Engineer: The target is a 14-3-3 domain-containing protein from rosids, possibly just one domain of it, and the binder is a 65-residue minibinder.

Target: MANFSKERGNCVYVAKLAEQAERYDEMVDAMKKVAKLDVELSVEERNLFSVGYKNVVGSRRASWRILSSIEQKEESKGNELNVKRIRDYRHKVELELKGDYYRYLAEFKAGNEKKEVADQSLKSYQVFDGAYTKTVES

Starting binder: SDRRRALMGALDFGFDLIQFLDEALRNAEGEDDEEAERPLRQARHAVAQMIEIIFEALEEVDEDD

Predicted complex (target, then binder):
């Protein structure tokens, strides 16, 4: 349908704007919509996916390190309630990282690697991608 | 806590490595260099398996805490 081509073009343009604005979560969200329209991504679309996910993963890794450091400080002080609070929040960040990581791996496999690895790994990764994807409401 | 720190450190290096391998693989694909692509794909696969193992171990550590 003509709407798929127009929607795809809009999503790619939004991803480029989000990249320039350094809003990488939105960049990745836009490229997820492109991936749902078609499994075959262009070189440009794959590059946008890779850049978006690289930055989201990097940012979340930095957050994860900060939370781990705060957790250790509270643990050394004996602040058990705060340790539990930080641990719960860090776990949310780890779940987001796991989801972003598996999505990144799936999109990288869209090319030649998808043919070779899909039969062996698709069942486990597809189950995780479909069942484990969480909506972050913030 | 020592176990969590070790796992998190390994995970951090794993993410860096897989992103480096992805860049190298994209460059090799752009040059149509199959002799580079093959070992890079094999290495990427091994790193992806390592990252998955580390994630599972981290989930077990969090459940015990």

How does it sit?

Analyst: All structures and outcomes here are predictions, and real binding may differ. Binder helix 1 lays M8 and L11 against target W64, and F15 against V57, R61 and Y101. Its D12 and D16 form salt bridges with R61. From helix 2, I51 and F55 rest on target Y101, and E59 pairs with K98.

Engineer: What does L11→Y/E56→D do?

Analyst: The variant ranks lower, with no reliable pose. Binder L11 lies against target W64 in the parent, while E56 has no stable contact. Tyrosine may be too bulky, though the substitutions aren't separated.

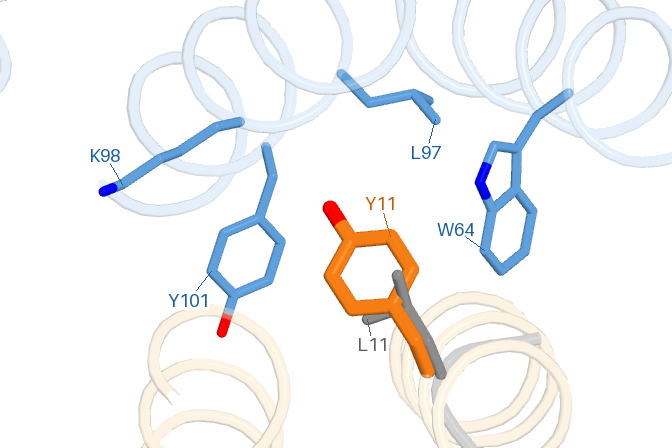
L11→Y overlaid on the parent's pose, with the old side chain gray, the new one orange and target W64, L97, K98 and Y101 blue. The close-ups each come from a single predicted structure, whose polar contacts are dashed; the discussion ignores those that don't recur across predictions.

Engineer: And R5→L/D65→W?

Analyst: The ranking hardly moves. The binder gives up R5's hydrogen bond to target Q72 and D65's salt bridge to R87, while W65 and D62 settle against H91. These may offset each other.

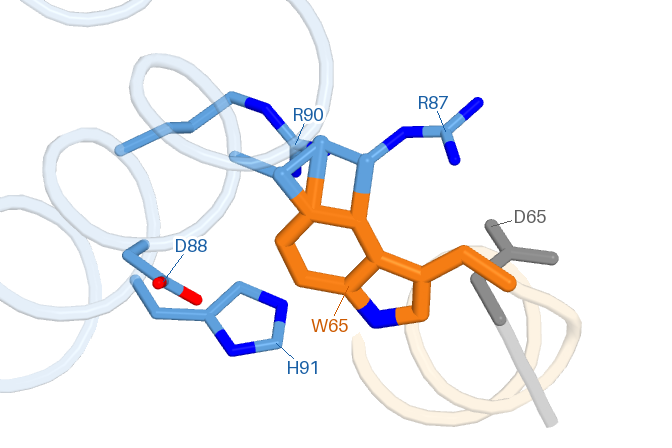
D65→W with target R87, R90 and H91.

Engineer: What about Q19→F?

Analyst: It is predicted to bind far better and becomes the parent. In helix 1, glutamine rests only on target K54, whereas phenylalanine reaches Y53, K54, V57 and Y104 as the pose shifts. The ring probably buries a hydrophobic patch that the polar amide covers poorly.

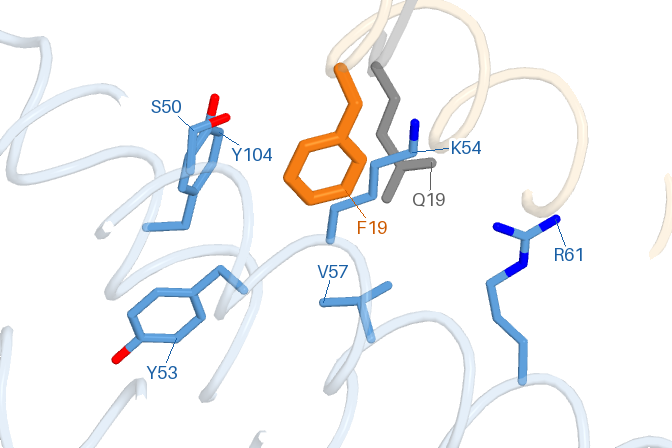
Q19→F with target Y53, K54, V57 and Y104.

Engineer: How does E29→P/D62→P fare?

Analyst: It is a predicted loss. Binder E29's salt bridge to target R46 goes, as does D62's hydrogen bond to H91. Both positions are helical, so proline may also strain the backbone.

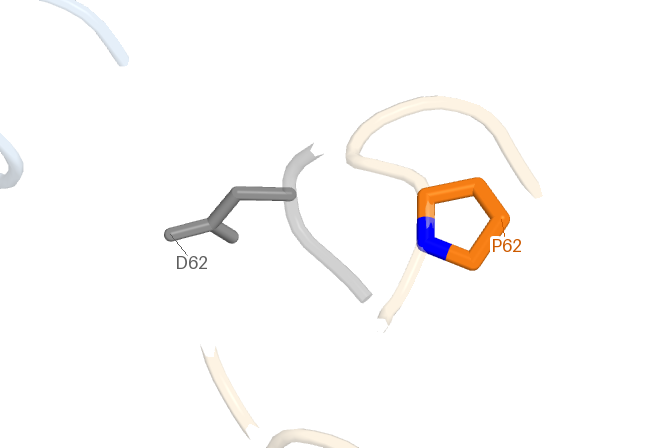
D62→P, with the parent overlaid on the new pose and no target residue near enough to draw.

Engineer: And A48→R/D62→S?

Analyst: It ranks level with the parent. In helix 2, A48 only grazes target Y101, while R48 lies on L105 but near the positive K109. S62 sheds both the hydrogen bond to H91 and an unfavorable closeness to E94. Each substitution looks like a trade.

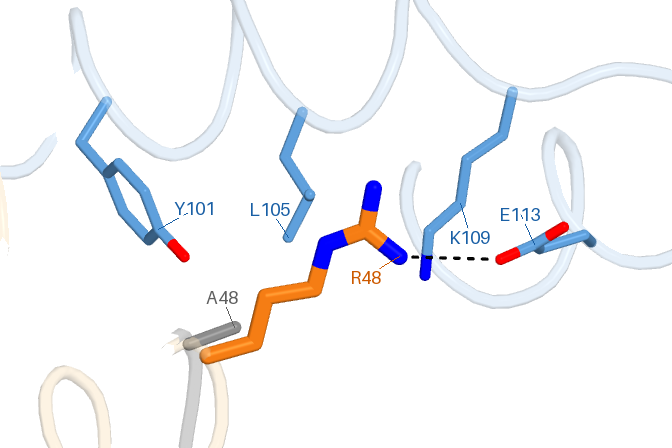
A48→R with target Y101, L105 and K109.

Engineer: What happens with D22→E/F55→I?

Analyst: It ranks far worse. Binder E22 keeps the hydrogen bond to target Y104 but no longer packs against it. F55 spans K98, Y101 and Y102, whereas isoleucine reaches only Y102. The pose shifts, taking binder F19 off V57. Losing the broad ring may contribute.

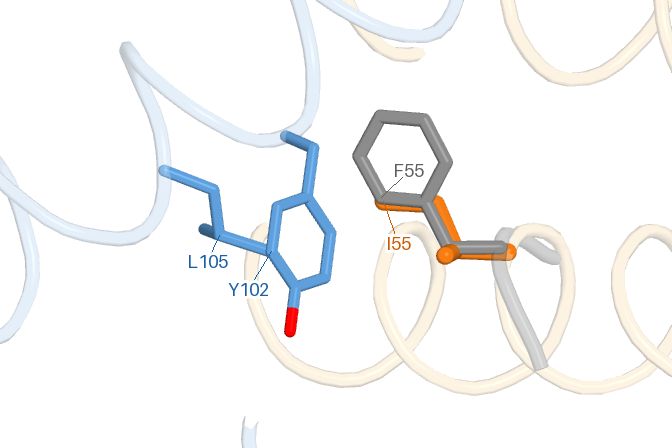
F55→I near target Y102 and L105, with the parent overlaid on the new pose.

Engineer: What about E23→R/D65→E?

Analyst: This is a predicted gain, and the variant becomes the parent. The contacts don't explain it. Binder E23 has no lasting partner, and R23 sits near the like-charged target K54. D65 only brushes R87, and E65 holds no stable contact here.

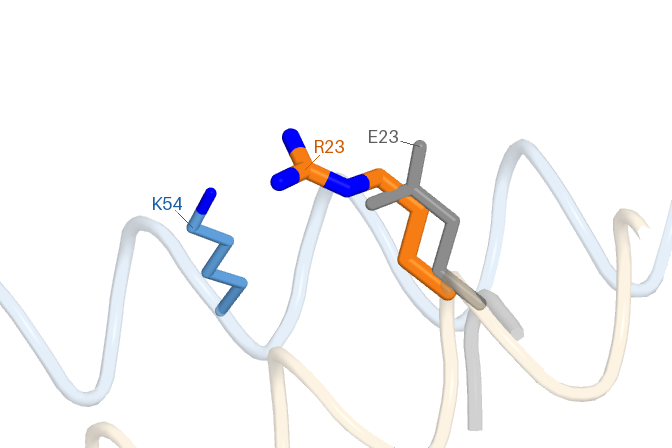
E23→R with target K54.

Engineer: And R5→I/D12→Y?

Analyst: It is predicted to bind far worse, and no dependable pose emerges. Binder R5 only skims target Q72, but D12 forms salt bridges with R61 and R65 and hydrogen-bonds to R61. Removing that negative charge is the likelier cause.

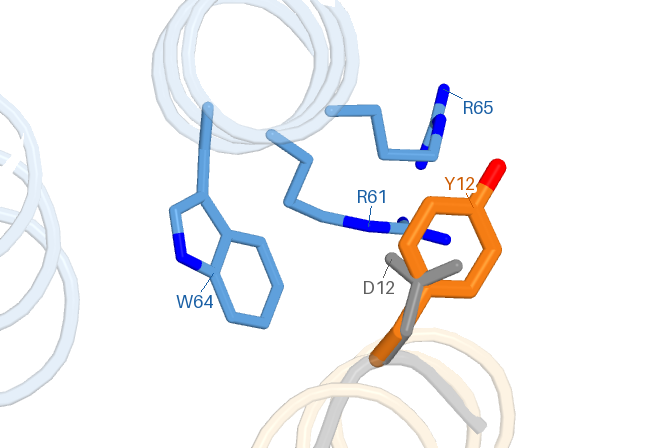
D12→Y overlaid on the parent's pose, with target R61, W64 and R65.

Engineer: What does L11→F do?

Analyst: It is predicted to destabilize the complex greatly. Leucine lies against target W64, while phenylalanine contacts L97 instead. Together with the tyrosine variant, this suggests that an aromatic ring fits binder position 11 poorly.

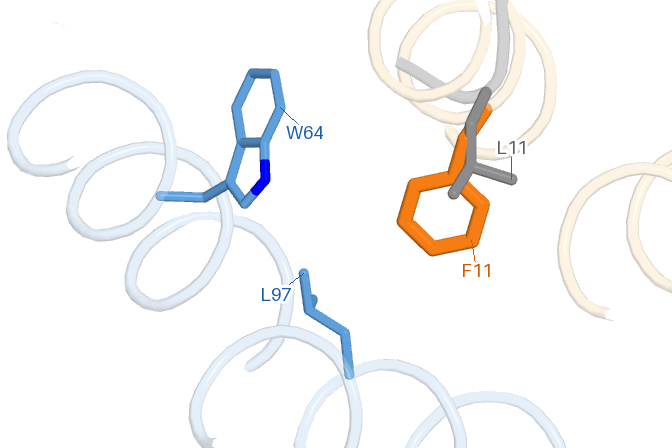
L11→F with target W64 and L97.

Engineer: How about D22→F/F55→E?

Analyst: It ranks much lower, without a trustworthy pose. Phenylalanine cannot make binder D22's hydrogen bonds to target S50 and Y104, and glutamate puts a charge where F55 covers K98, Y101 and Y102. Either could be responsible.

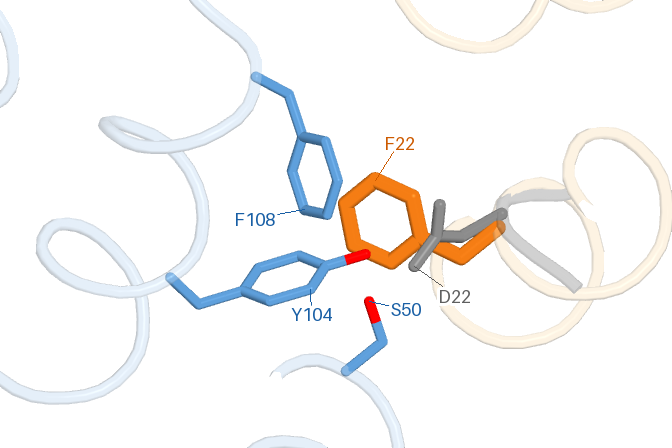
D22→F overlaid on the parent's pose, with target S50, Y104 and F108.

Engineer: And M8→F/D16→W?

Analyst: The predicted loss is large. Binder F8 keeps methionine's contact with target W64 and adds E94 and L97. W16 lies on K54 and R61 but cannot form aspartate's salt bridge. The pose shifts and binder F15 leaves R61, so the added bulk may displace the helix.

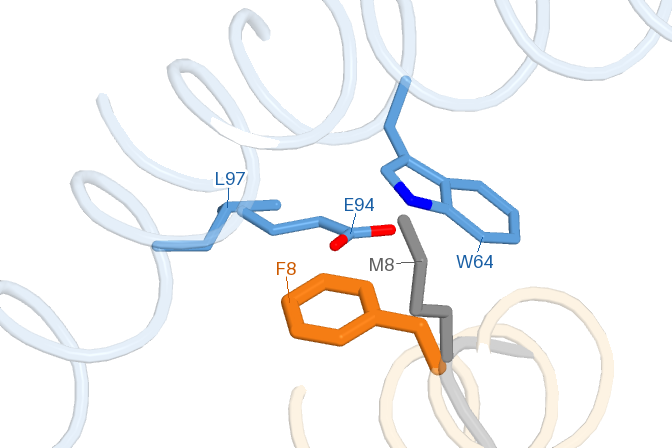
M8→F near target W64, E94 and L97, with the parent overlaid on the new pose.

Engineer: What comes of F19→D/R44→W?

Analyst: The variant is predicted to bind much worse. Binder D19 forms a salt bridge with target K54 but gives up the ring's packing on Y53, V57 and Y104. W44 extends arginine's contact with F108 to Y104, L105 and K109. Neither appears to make up for uncovering the hydrophobic patch.

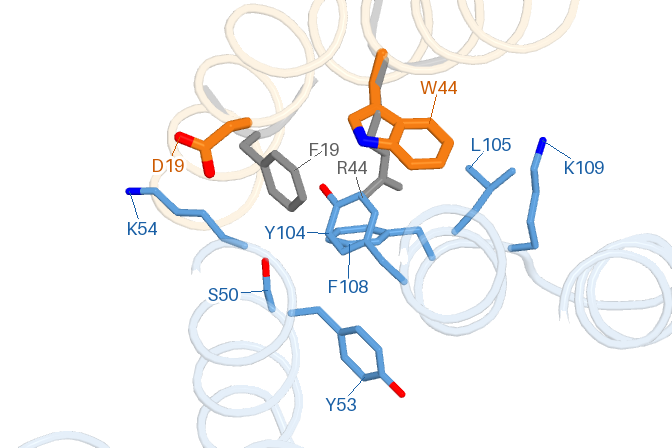
F19→D/R44→W with target Y53, K54, Y104, L105, F108 and K109.

Engineer: And R4→A/F15→L?

Analyst: It ranks higher and becomes the parent. Alanine removes binder R4's positive charge from beside target R90, along with its salt bridge to E94. L15 keeps V57, R61 and Y101 but lets go of L97. Binder R5 now rests on W64 and Q72, and M8 on R61. Smaller side chains may let helix 1 settle, though neither substitution can take the credit alone.

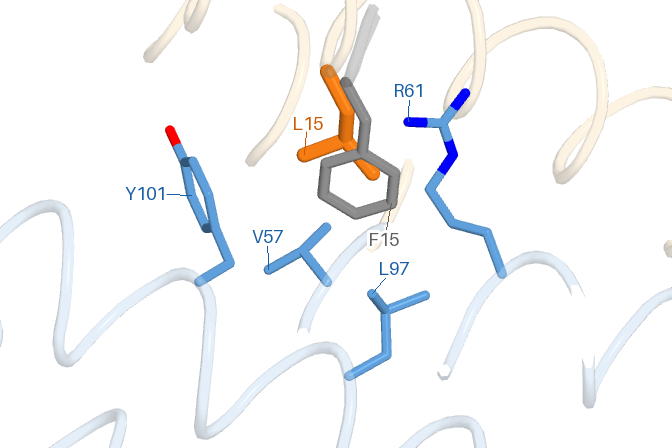
F15→L with target V57, R61, L97 and Y101.

Engineer: What about M8→G/A48→R?

Analyst: It ranks far lower and adopts a different pose. Glycine gives up binder M8's packing on target R61, W64 and L97. Where A48 grazes Y101 and L105, R48 sits elsewhere, on W64, paired with E71 and near R90.

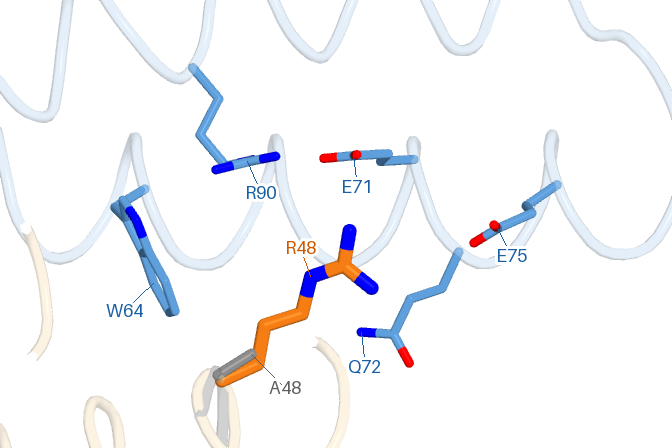
A48→R near target W64, E71 and R90, with the parent overlaid on the new pose.

Engineer: And M8→G/E31→D?

Analyst: Predicted binding is about unchanged. Binder G8 merely brushes target W64, and position 31 has no stable contact either way. Methionine's packing seems dispensable here, so its removal alone is unlikely to explain the previous loss.

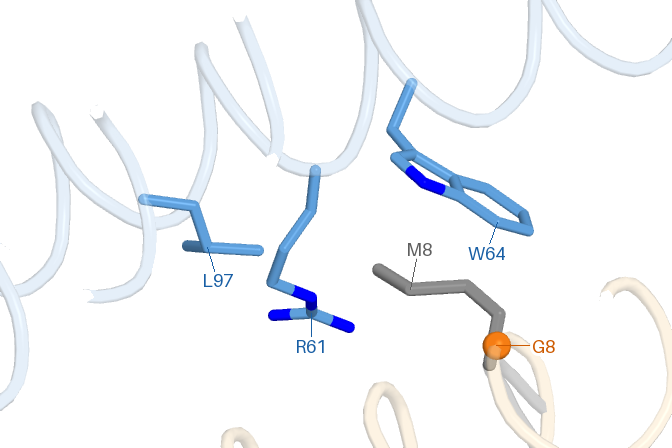
M8→G with target R61, W64 and L97.

Engineer: How does A48→R/D64→N fare?

Analyst: It is a large predicted loss. Binder position 64 has no lasting contact before or after, and R48 leaves target Y101 and L105 to graze W64 and Q72. The shifted pose loses binder D12's backbone hydrogen bond to R61 and I18's contact with Y101. Why it shifts is unclear.

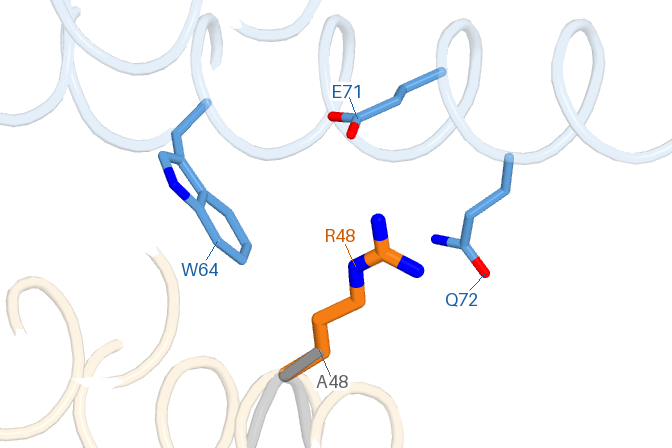
A48→R near target W64, E71 and Q72, with the parent overlaid on the new pose.

Engineer: And R26→W/A48→R?

Analyst: It ranks about the same, so the parent stays. Binder W26 trades a hydrogen bond to target N47 for packing across R46, N47, S50 and F108, while D22 loses its bond to S50. R48 again lies on L105 near K109. Arginine there thus appears in both neutral variants and large losses, the latter with altered poses.

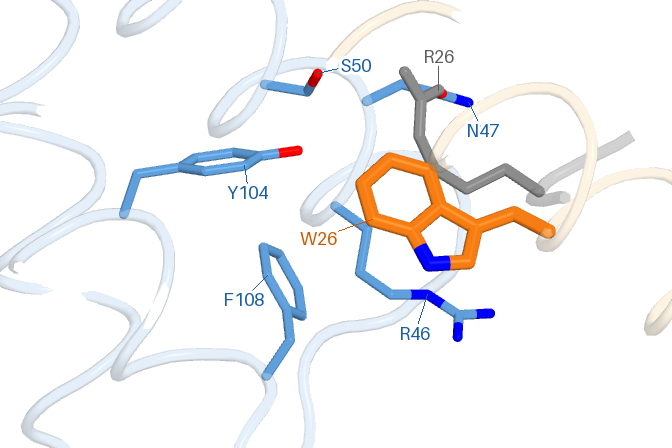
R26→W with target R46, N47, S50 and F108.

Engineer: Which design comes out best overall?

Analyst: The one carrying R4→A/F15→L/Q19→F/E23→R/D65→E. It is predicted to bind far better than the start, with a confidently modelled interface in which binder E65 now pairs with target R87 and R90.

Final binder: SDRARALMGALDFGLDLIFFLDRALRNAEGEDDEEAERPLRQARHAVAQMIEIIFEALEEVDEDE

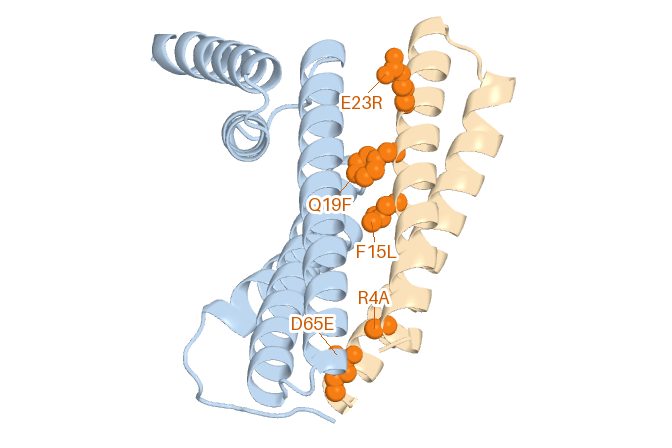
The final complex, with the target pale blue, the binder pale orange and the side chains that differ from the start as orange spheres.

Engineer: What does this target want from a binder?

Analyst: The predictions most clearly favor phenylalanine at binder position 19, covering target Y53, K54, V57 and Y104. They also favor leucine over an aromatic ring at 11. Evidence from paired substitutions supports leucine at 15 alongside a small residue at 4, aspartates at 12 and 16 facing target R61, aspartate at 22 for S50 and Y104, and phenylalanine at 55 over K98, Y101 and Y102.

They argue against losing those acidic side chains, putting a negative charge at 19 or 55, and placing prolines in the helices. Arginine at 48 brings no predicted gain in any pairing and sometimes accompanies a displaced binder.